# Antibody Fv variants against a nonstructural protein

The target was a nonstructural protein: MSNQVLVSIFDHAVGVYTPAMCVPAESVAIRSFQSEIRRVDPDNLLHTNKEDFTLYRVGEFDLDTGSVITNDPRVLIHGRDVMHVVFPAPDKSGSYGGTTAD

The starting design was: VH: QVQLVQSGAEVKKPGASVKVSCKAFGETFTDFLIHWVRQAPGQGLEWVGWINPELGNTNYAQKFQGRVTMTRDTSISTAYMELSRLRSDDTAVYYCARSGFFGSKFDIWGQGTMVTVSS VL: DIQMTQSPSSVSASVGDRVTIACRASESVRKFFNWYQQRPGKAPQLLIYAATRLRSGVPSRFSGSGSGTDFTLTINSLQPEDFATYYCQQNGSTPPTFGGGTKLEIK

The predicted pose of the binder on its target:
Amino acid sequence: MSNQVLVSIFDHAVGVYTPAMCVPAESVAIRSFQSEIRRVDPDNLLHTNKEDFTLYRVGEFDLDTGSVITNDPRVLIHGRDVMHVVFPAPDKSGSYGGTTAD
Amino acid sequence: QVQLVQSGAEVKKPGASVKVSCKAFGETFTDFLIHWVRQAPGQGLEWVGWINPELGNTNYAQKFQGRVTMTRDTSISTAYMELSRLRSDDTAVYYCARSGFFGSKFDIWGQGTMVTVSS
Amino acid sequence: DIQMTQSPSSVSASVGDRVTIACRASESVRKFFNWYQQRPGKAPQLLIYAATRLRSGVPSRFSGSGSGTDFTLTINSLQPEDFATYYCQQNGSTPPTFGGGTKLEIK
């Protein structure tokens, strides 16, 4: 628990990064990014325009000292590379809602 | 479509604590952030913080640090906000609201929970 | 924290009128900026996100403009259901912060 990962989404259409967010691990940010892209909503730009977005690691935050350690932005995953949800996975305890994105 | 349904109104004395619940329906509870935003009577909106229901990690506004605790129970799709050492100026409607994981765009709101702190 | 200043604090207008509400951020929030409508006794509802994007299902008489520090919400051809308080909100910096609100009263 000593370090958090700092992540941000780059919007290629506008040329800006989103405000950075701390997560416990890169895998958490990747999962959240994939989940958001798959969430069907006409007002969800990550879903409707996924090819415009890339998730980056931009640094770390040390929970013991409060230090921010930056790195050159490193690609974690591109929006274009997020797999479609073909069939619902049974591992979500019935909270599925009956929606499929693609 | 997600719906957020909050617990009922609370009346508390100064120095007490209150715990407000927010139950999610319709989408997988772990697929978004839950924020808490409050509104004192006749006043504007003030962000309190967020919780990531999948991991349980949180981010609190500095003003509430040390007095607020946000938790969740993923088995019942419910988030909680507990505010301790209540003061009269904590009297407000407390809303839970959903955002995606990136950015604080609040597209779904609970109905609000009135918390009254009276001395 | 980024301070959000809304003006006017209230406005009275007639059905069919055009109303414009302004919001200024104390520093640039680029397009990380949203508008909310709150009807009496109800939770806020998102109207506009990314400064200019109309939320699905919101009537086209609503529009948003601006970038950086100066933003506006415009309501063309005001309807009776538009009686509400409107809040601006920035989401370019933590904590997200809201304007003080503009109460729209319909004559």

All structures here were predicted, and every outcome rests on a computed assessment of the interface, not on measurement.

## The edge of the interface and CDR-H3

The first design carried L54N in VL CDR-L2 (each chain is numbered sequentially) and ranked about the same as the start. Leucine and asparagine both only grazed target Asp43, so the change in polarity probably had little to act on. The start remained the running best.

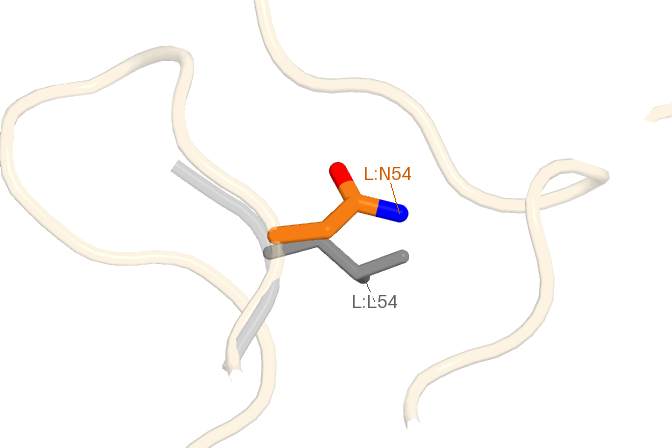
VL L54N, with the old side chain gray and the new one orange; target residues, blue in close-ups, are too distant to appear here. Dashes in these pictures mark polar contacts in a single prediction; some don't hold up in repeat predictions, and the text doesn't count them.

With G103M in VH CDR-H3, predicted affinity rose. Glycine had made no consistent contact, whereas methionine rested against target Thr18. The binding pose shifted, and VL Arg30 lost its contact with target Val16. The long, flexible, nonpolar side chain probably filled space that glycine had left empty. This design became the running best.

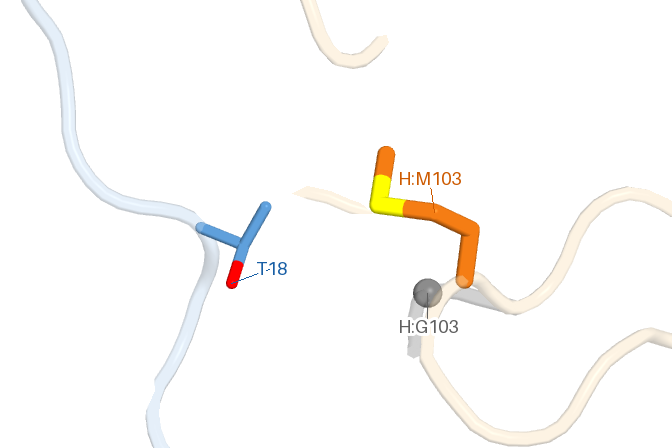
VH G103M beside target Thr18.

T28H in VH CDR-H1 left predicted affinity essentially unchanged. Neither threonine nor histidine engaged the target steadily, suggesting that the position lay outside the working interface. VL Arg30 regained its contact with target Val16 to no evident benefit, and the substitution was not kept.

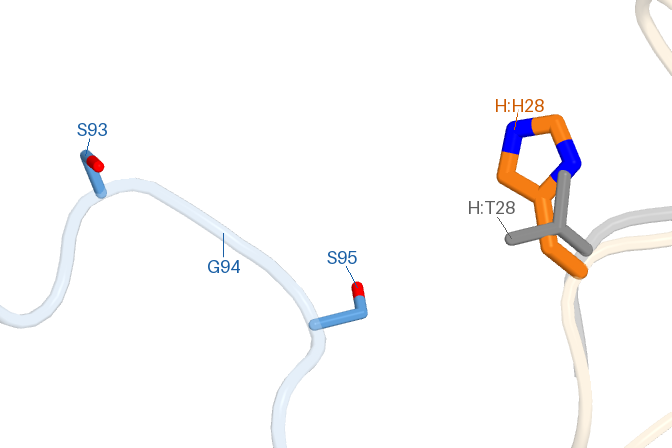
VH T28H with target Ser93, Gly94 and Ser95.

The next design combined VH N57D in CDR-H2 with VL L54Y and ranked far worse than the running best. VH Asn57 had made no steady contact, and VL Leu54 had only brushed target Asp43. The variant could not be placed reliably on the target, a loss those sparse contacts did not explain. The new negative charge, the bulkier ring or both could have been responsible, and neither was kept.

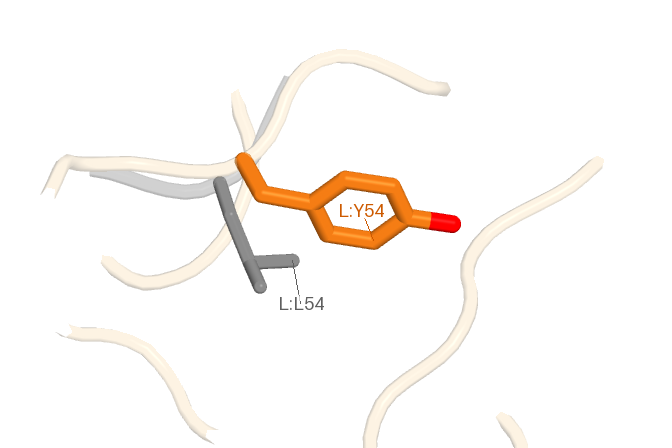
VL L54Y, with no target residue near enough to be drawn.

When VH F101K in CDR-H3 was paired with VL N91T in CDR-L3, the modelled interface improved greatly. VH Phe101 had lain against Ser32 in a target helix, while lysine only skimmed target Met21 and Ser32. At VL position 91, both side chains made marginal contact with target Pro19. The pose shifted, however, and VH Phe32 came to rest against target Arg39.

The gain may therefore have come from reseating the antibody, since an aromatic face suits arginine's flat, charged end. Neither substitution could be credited alone, and both joined VH Met103 in the running best.

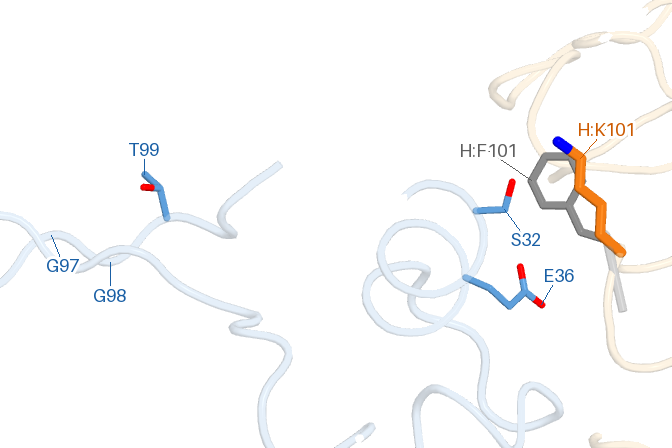
VH F101K with target Ser32, Glu36, Gly97, Gly98 and Thr99.

## The target surface from Arg39 to Leu45

Predicted affinity fell sharply with Y49K in the VL framework. Tyr49 had hydrogen-bonded to target Asp43 and lain against both Asp43 and Leu45, and the lysine variant yielded no trustworthy binding arrangement. Although lysine might seem a natural partner for aspartate, it probably could not replace a rigid ring that supplied both a broad surface and a well-placed hydroxyl. Tyrosine stayed.

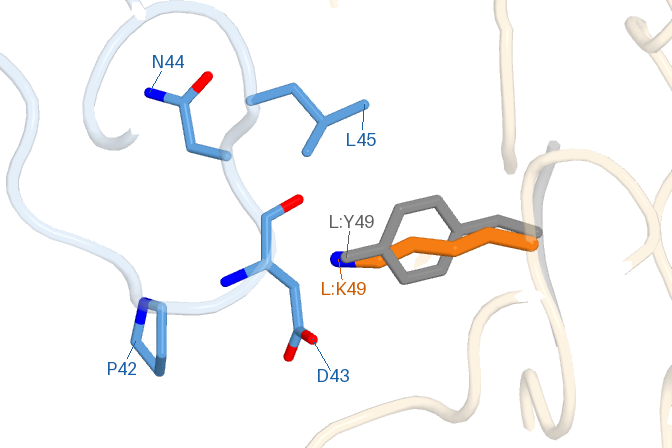
VL Y49K, laid onto the earlier design's pose, with target Pro42, Asp43, Asn44 and Leu45.

The design with VH R98Y, at the base of CDR-H3, ranked far worse. Arg98 had sat close to target Arg39, an apparently unfavorable meeting of positive charges, while tyrosine made no consistent target contact. These contacts did not account for the result. Arginine may have supported the shape of CDR-H3, a role that could outweigh local repulsion, and it was retained.

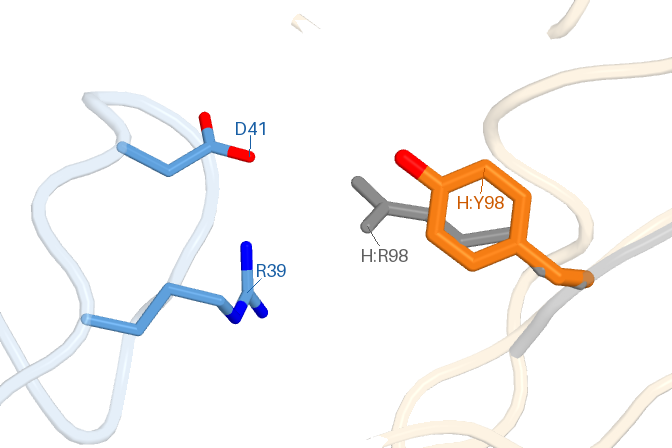
VH R98Y with target Arg39 and Asp41.

With K105D in VH CDR-H3, predicted affinity was lower. Lys105 had leaned on target Asp43 and donated a hydrogen bond to its backbone. Aspartate held no steady contact, and VH Phe32 also parted from target Arg39. A short, negative side chain cannot supply that bond and was probably ill suited to this acidic loop. The running best kept its lysine.

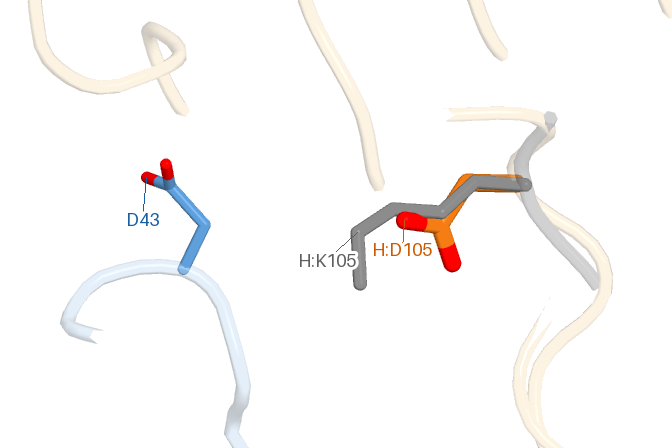
VH K105D with target Asp43.

## CDR-L1 and CDR-H1

K31Y in VL CDR-L1 improved the modelled interface. Lysine had found no stable partner, but tyrosine hydrogen-bonded to target Asp11 and settled against Asp11, Val14 and Val16. This patch offered a carboxylate beside nonpolar side chains, a mixture that plausibly suited a hydroxyl carried on an aromatic ring. As at VL position 49, tyrosine outranked lysine near an aspartate. The design became the running best.

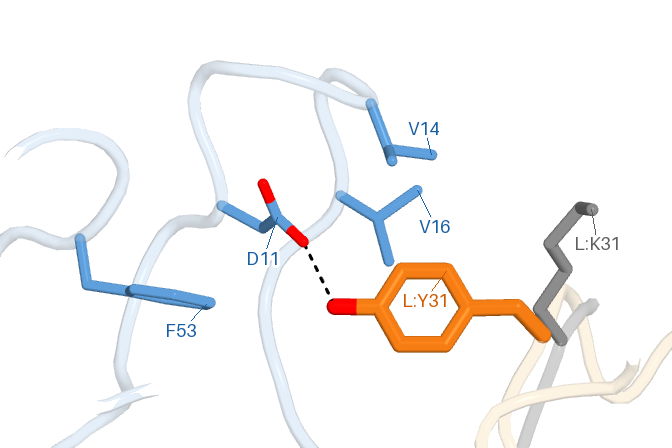
VL K31Y with target Asp11, Val14, Val16 and Phe53.

A design carrying E27D in VH CDR-H1 ranked about level with the running best. Both acidic side chains made only glancing contact with target Arg39, so shortening the residue probably mattered little. The hydrogen bond from VH Asp31 to target Ser35 disappeared without a clear penalty. The substitution was not carried forward.

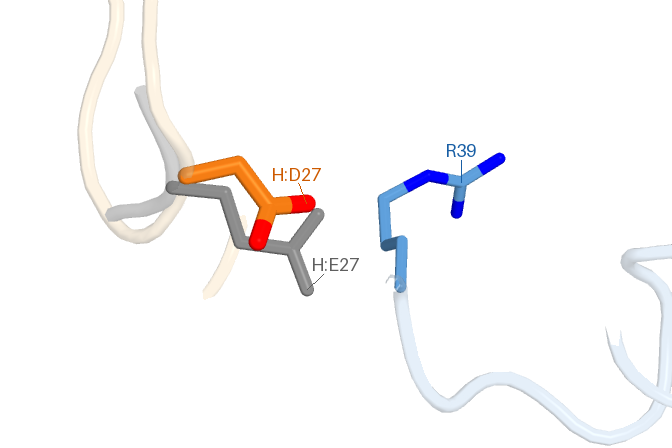
VH E27D with target Arg39.

VH F32E and VH M103V together made the modelled interface deteriorate severely. In the running best, VH Phe32 lay against target Arg39, and VH Met103 by now reached target Leu46 and Phe53 as well as Thr18. No dependable pose emerged for the variant. Glutamate removed an aromatic surface, and the short, branched valine may have lacked methionine's reach, but their effects could not be separated. Both were dropped.

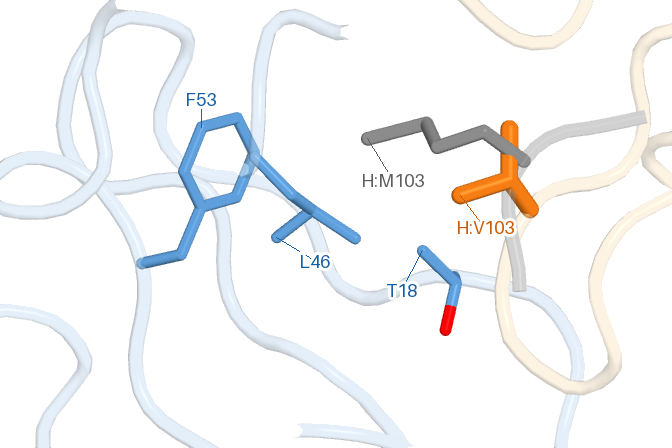
VH M103V with target Thr18, Leu46 and Phe53.

Predicted affinity was far lower when VL Y31N accompanied VL F32G. Asparagine lost tyrosine's hydrogen bond to target Asp11 and only brushed Val14 and Val16. VL Phe32 had covered target Val16, Thr18 and Pro19, whereas glycine made no lasting contact. Removing the neighboring rings probably stripped CDR-L1 of much of its packing surface, and the running best stood.

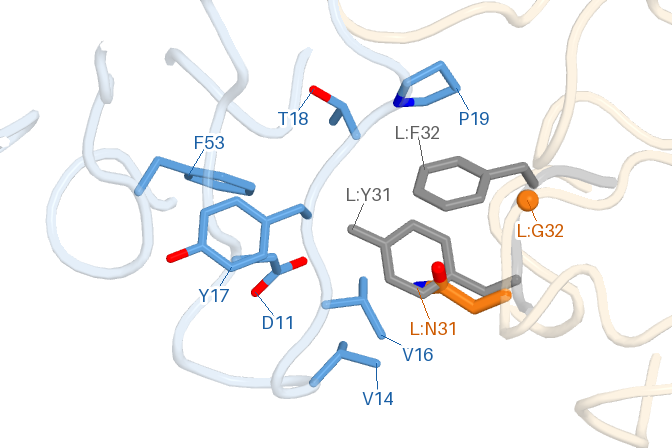
VL Y31N and F32G with target residues including Asp11, Val14, Val16, Thr18 and Pro19.

The single substitution VL F32I ranked far worse. Isoleucine kept only a slight touch on target Pro19. The losses also spread: VL Tyr31 no longer rested on target Asp11, VH Met103 left target Thr18, and VH Glu54 lost its salt bridge to target Arg31. Nonpolar character alone was apparently insufficient, and the flat ring may have helped to seat both chains. Phenylalanine was kept.

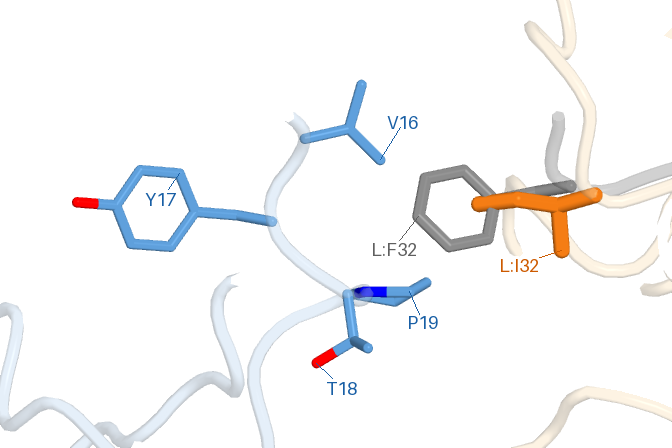
VL F32I with target Val16, Tyr17, Thr18 and Pro19.

## CDR-H2 and the surface around target Thr18

Combining VH L55F in CDR-H2 with VH K105S lowered predicted affinity. Phenylalanine met target Pro24 and Val28 just as leucine had, while serine gave up lysine's packing and hydrogen bond at target Asp43. Together with the VH K105D result, this pointed to the missing lysine as the likelier cause, although a cost from the larger ring could not be excluded. Neither substitution was adopted.

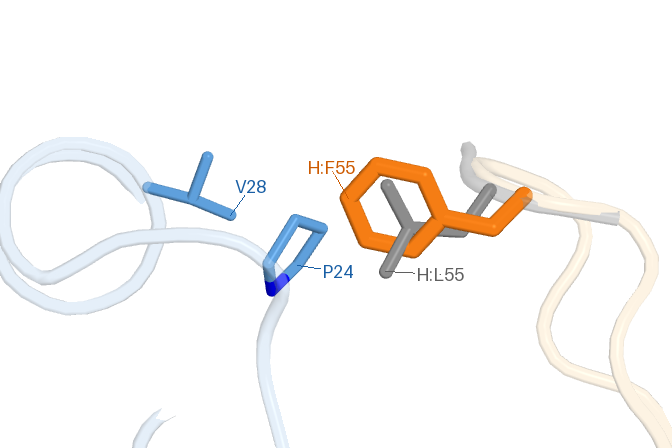
VH L55F with target Pro24 and Val28.

With VL F32P, predicted affinity fell steeply. Proline maintained none of phenylalanine's contacts with target Val16, Thr18 and Pro19. Packing was also lost between VH Met103 and target Thr18, VL Arg30 and target Val16, and VL Tyr31 and target Asp11. Proline may have strained the loop, but the absence of the aromatic ring was the simplest explanation that also fitted glycine and isoleucine. The running best was unchanged.

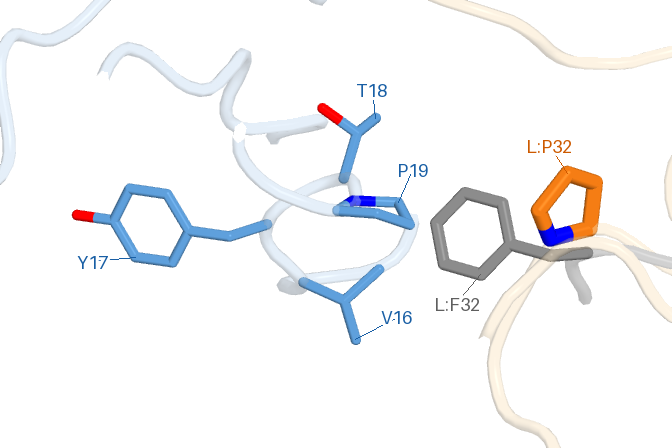
VL F32P with target Val16, Tyr17, Thr18 and Pro19.

The design pairing VH F32D with VH M103Q ranked far worse. Where phenylalanine had rested on target Arg39, aspartate brought a negative charge close to target Glu36. Glutamine hydrogen-bonded to target Glu36 and Asn44 and still touched Leu46, but lacked methionine's contacts with Thr18 and Phe53. Elsewhere, VH Phe102 gained contact with target Leu55, while VL Tyr31 lost its packing against target Asp11. The new hydrogen bonds apparently could not offset the repulsion and lost packing, though neither substitution could be blamed alone. Both were discarded.

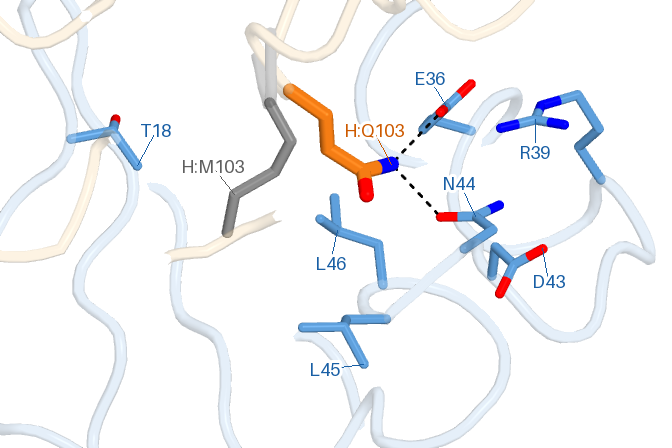
VH M103Q with target residues including Thr18, Glu36, Asn44 and Leu46.

## The whole interface

The best design overall carried VH F101K and G103M with VL K31Y and N91T, and its predicted affinity was far higher than that of the start. Its interface was modelled with confidence.

Its sequence was: VH: QVQLVQSGAEVKKPGASVKVSCKAFGETFTDFLIHWVRQAPGQGLEWVGWINPELGNTNYAQKFQGRVTMTRDTSISTAYMELSRLRSDDTAVYYCARSGKFMSKFDIWGQGTMVTVSS VL: DIQMTQSPSSVSASVGDRVTIACRASESVRYFFNWYQQRPGKAPQLLIYAATRLRSGVPSRFSGSGSGTDFTLTINSLQPEDFATYYCQQTGSTPPTFGGGTKLEIK

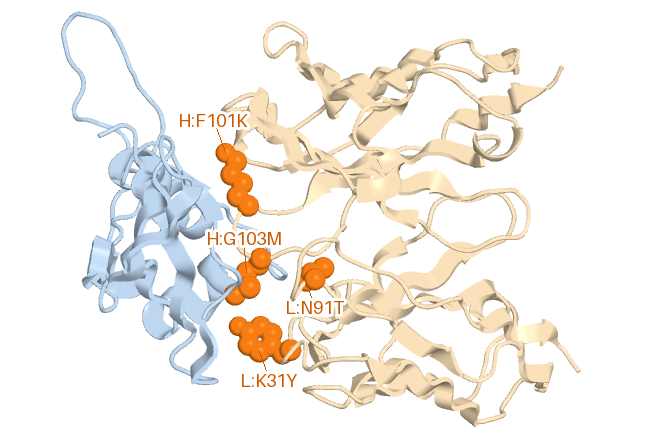
The final complex, with the target pale blue, the binder pale orange and the side chains that differ from the start as orange spheres.

The predictions favored aromatic side chains in VL: tyrosine at 31 for target Asp11, Val14 and Val16, phenylalanine at 32 for target Val16, Thr18 and Pro19, and tyrosine at 49 for target Asp43 and Leu45. In VH, they favored a long nonpolar residue at 103, reaching target Thr18, Leu46 and Phe53, and lysine at 105, reaching the backbone of target Asp43. VH Arg98 was preferred to tyrosine despite the nearby positive charge. VH Lys101 and VL Thr91 were supported only as a pair, and the case for a ring at VH 32 also rested on paired substitutions.

VH Phe102 lay against target Ile9, Met21, Ser32, Phe33 and Leu46, and VH Glu54 formed a salt bridge with target Arg31. Both appeared to help carry the interface, though neither was varied.

The predictions disfavored replacing the contacting VL rings with smaller or charged residues, shortening VH Lys105, and making VH position 32 acidic while also replacing VH Met103. Overall, they favored rings and long side chains that fitted the target's surface over choices based on charge alone.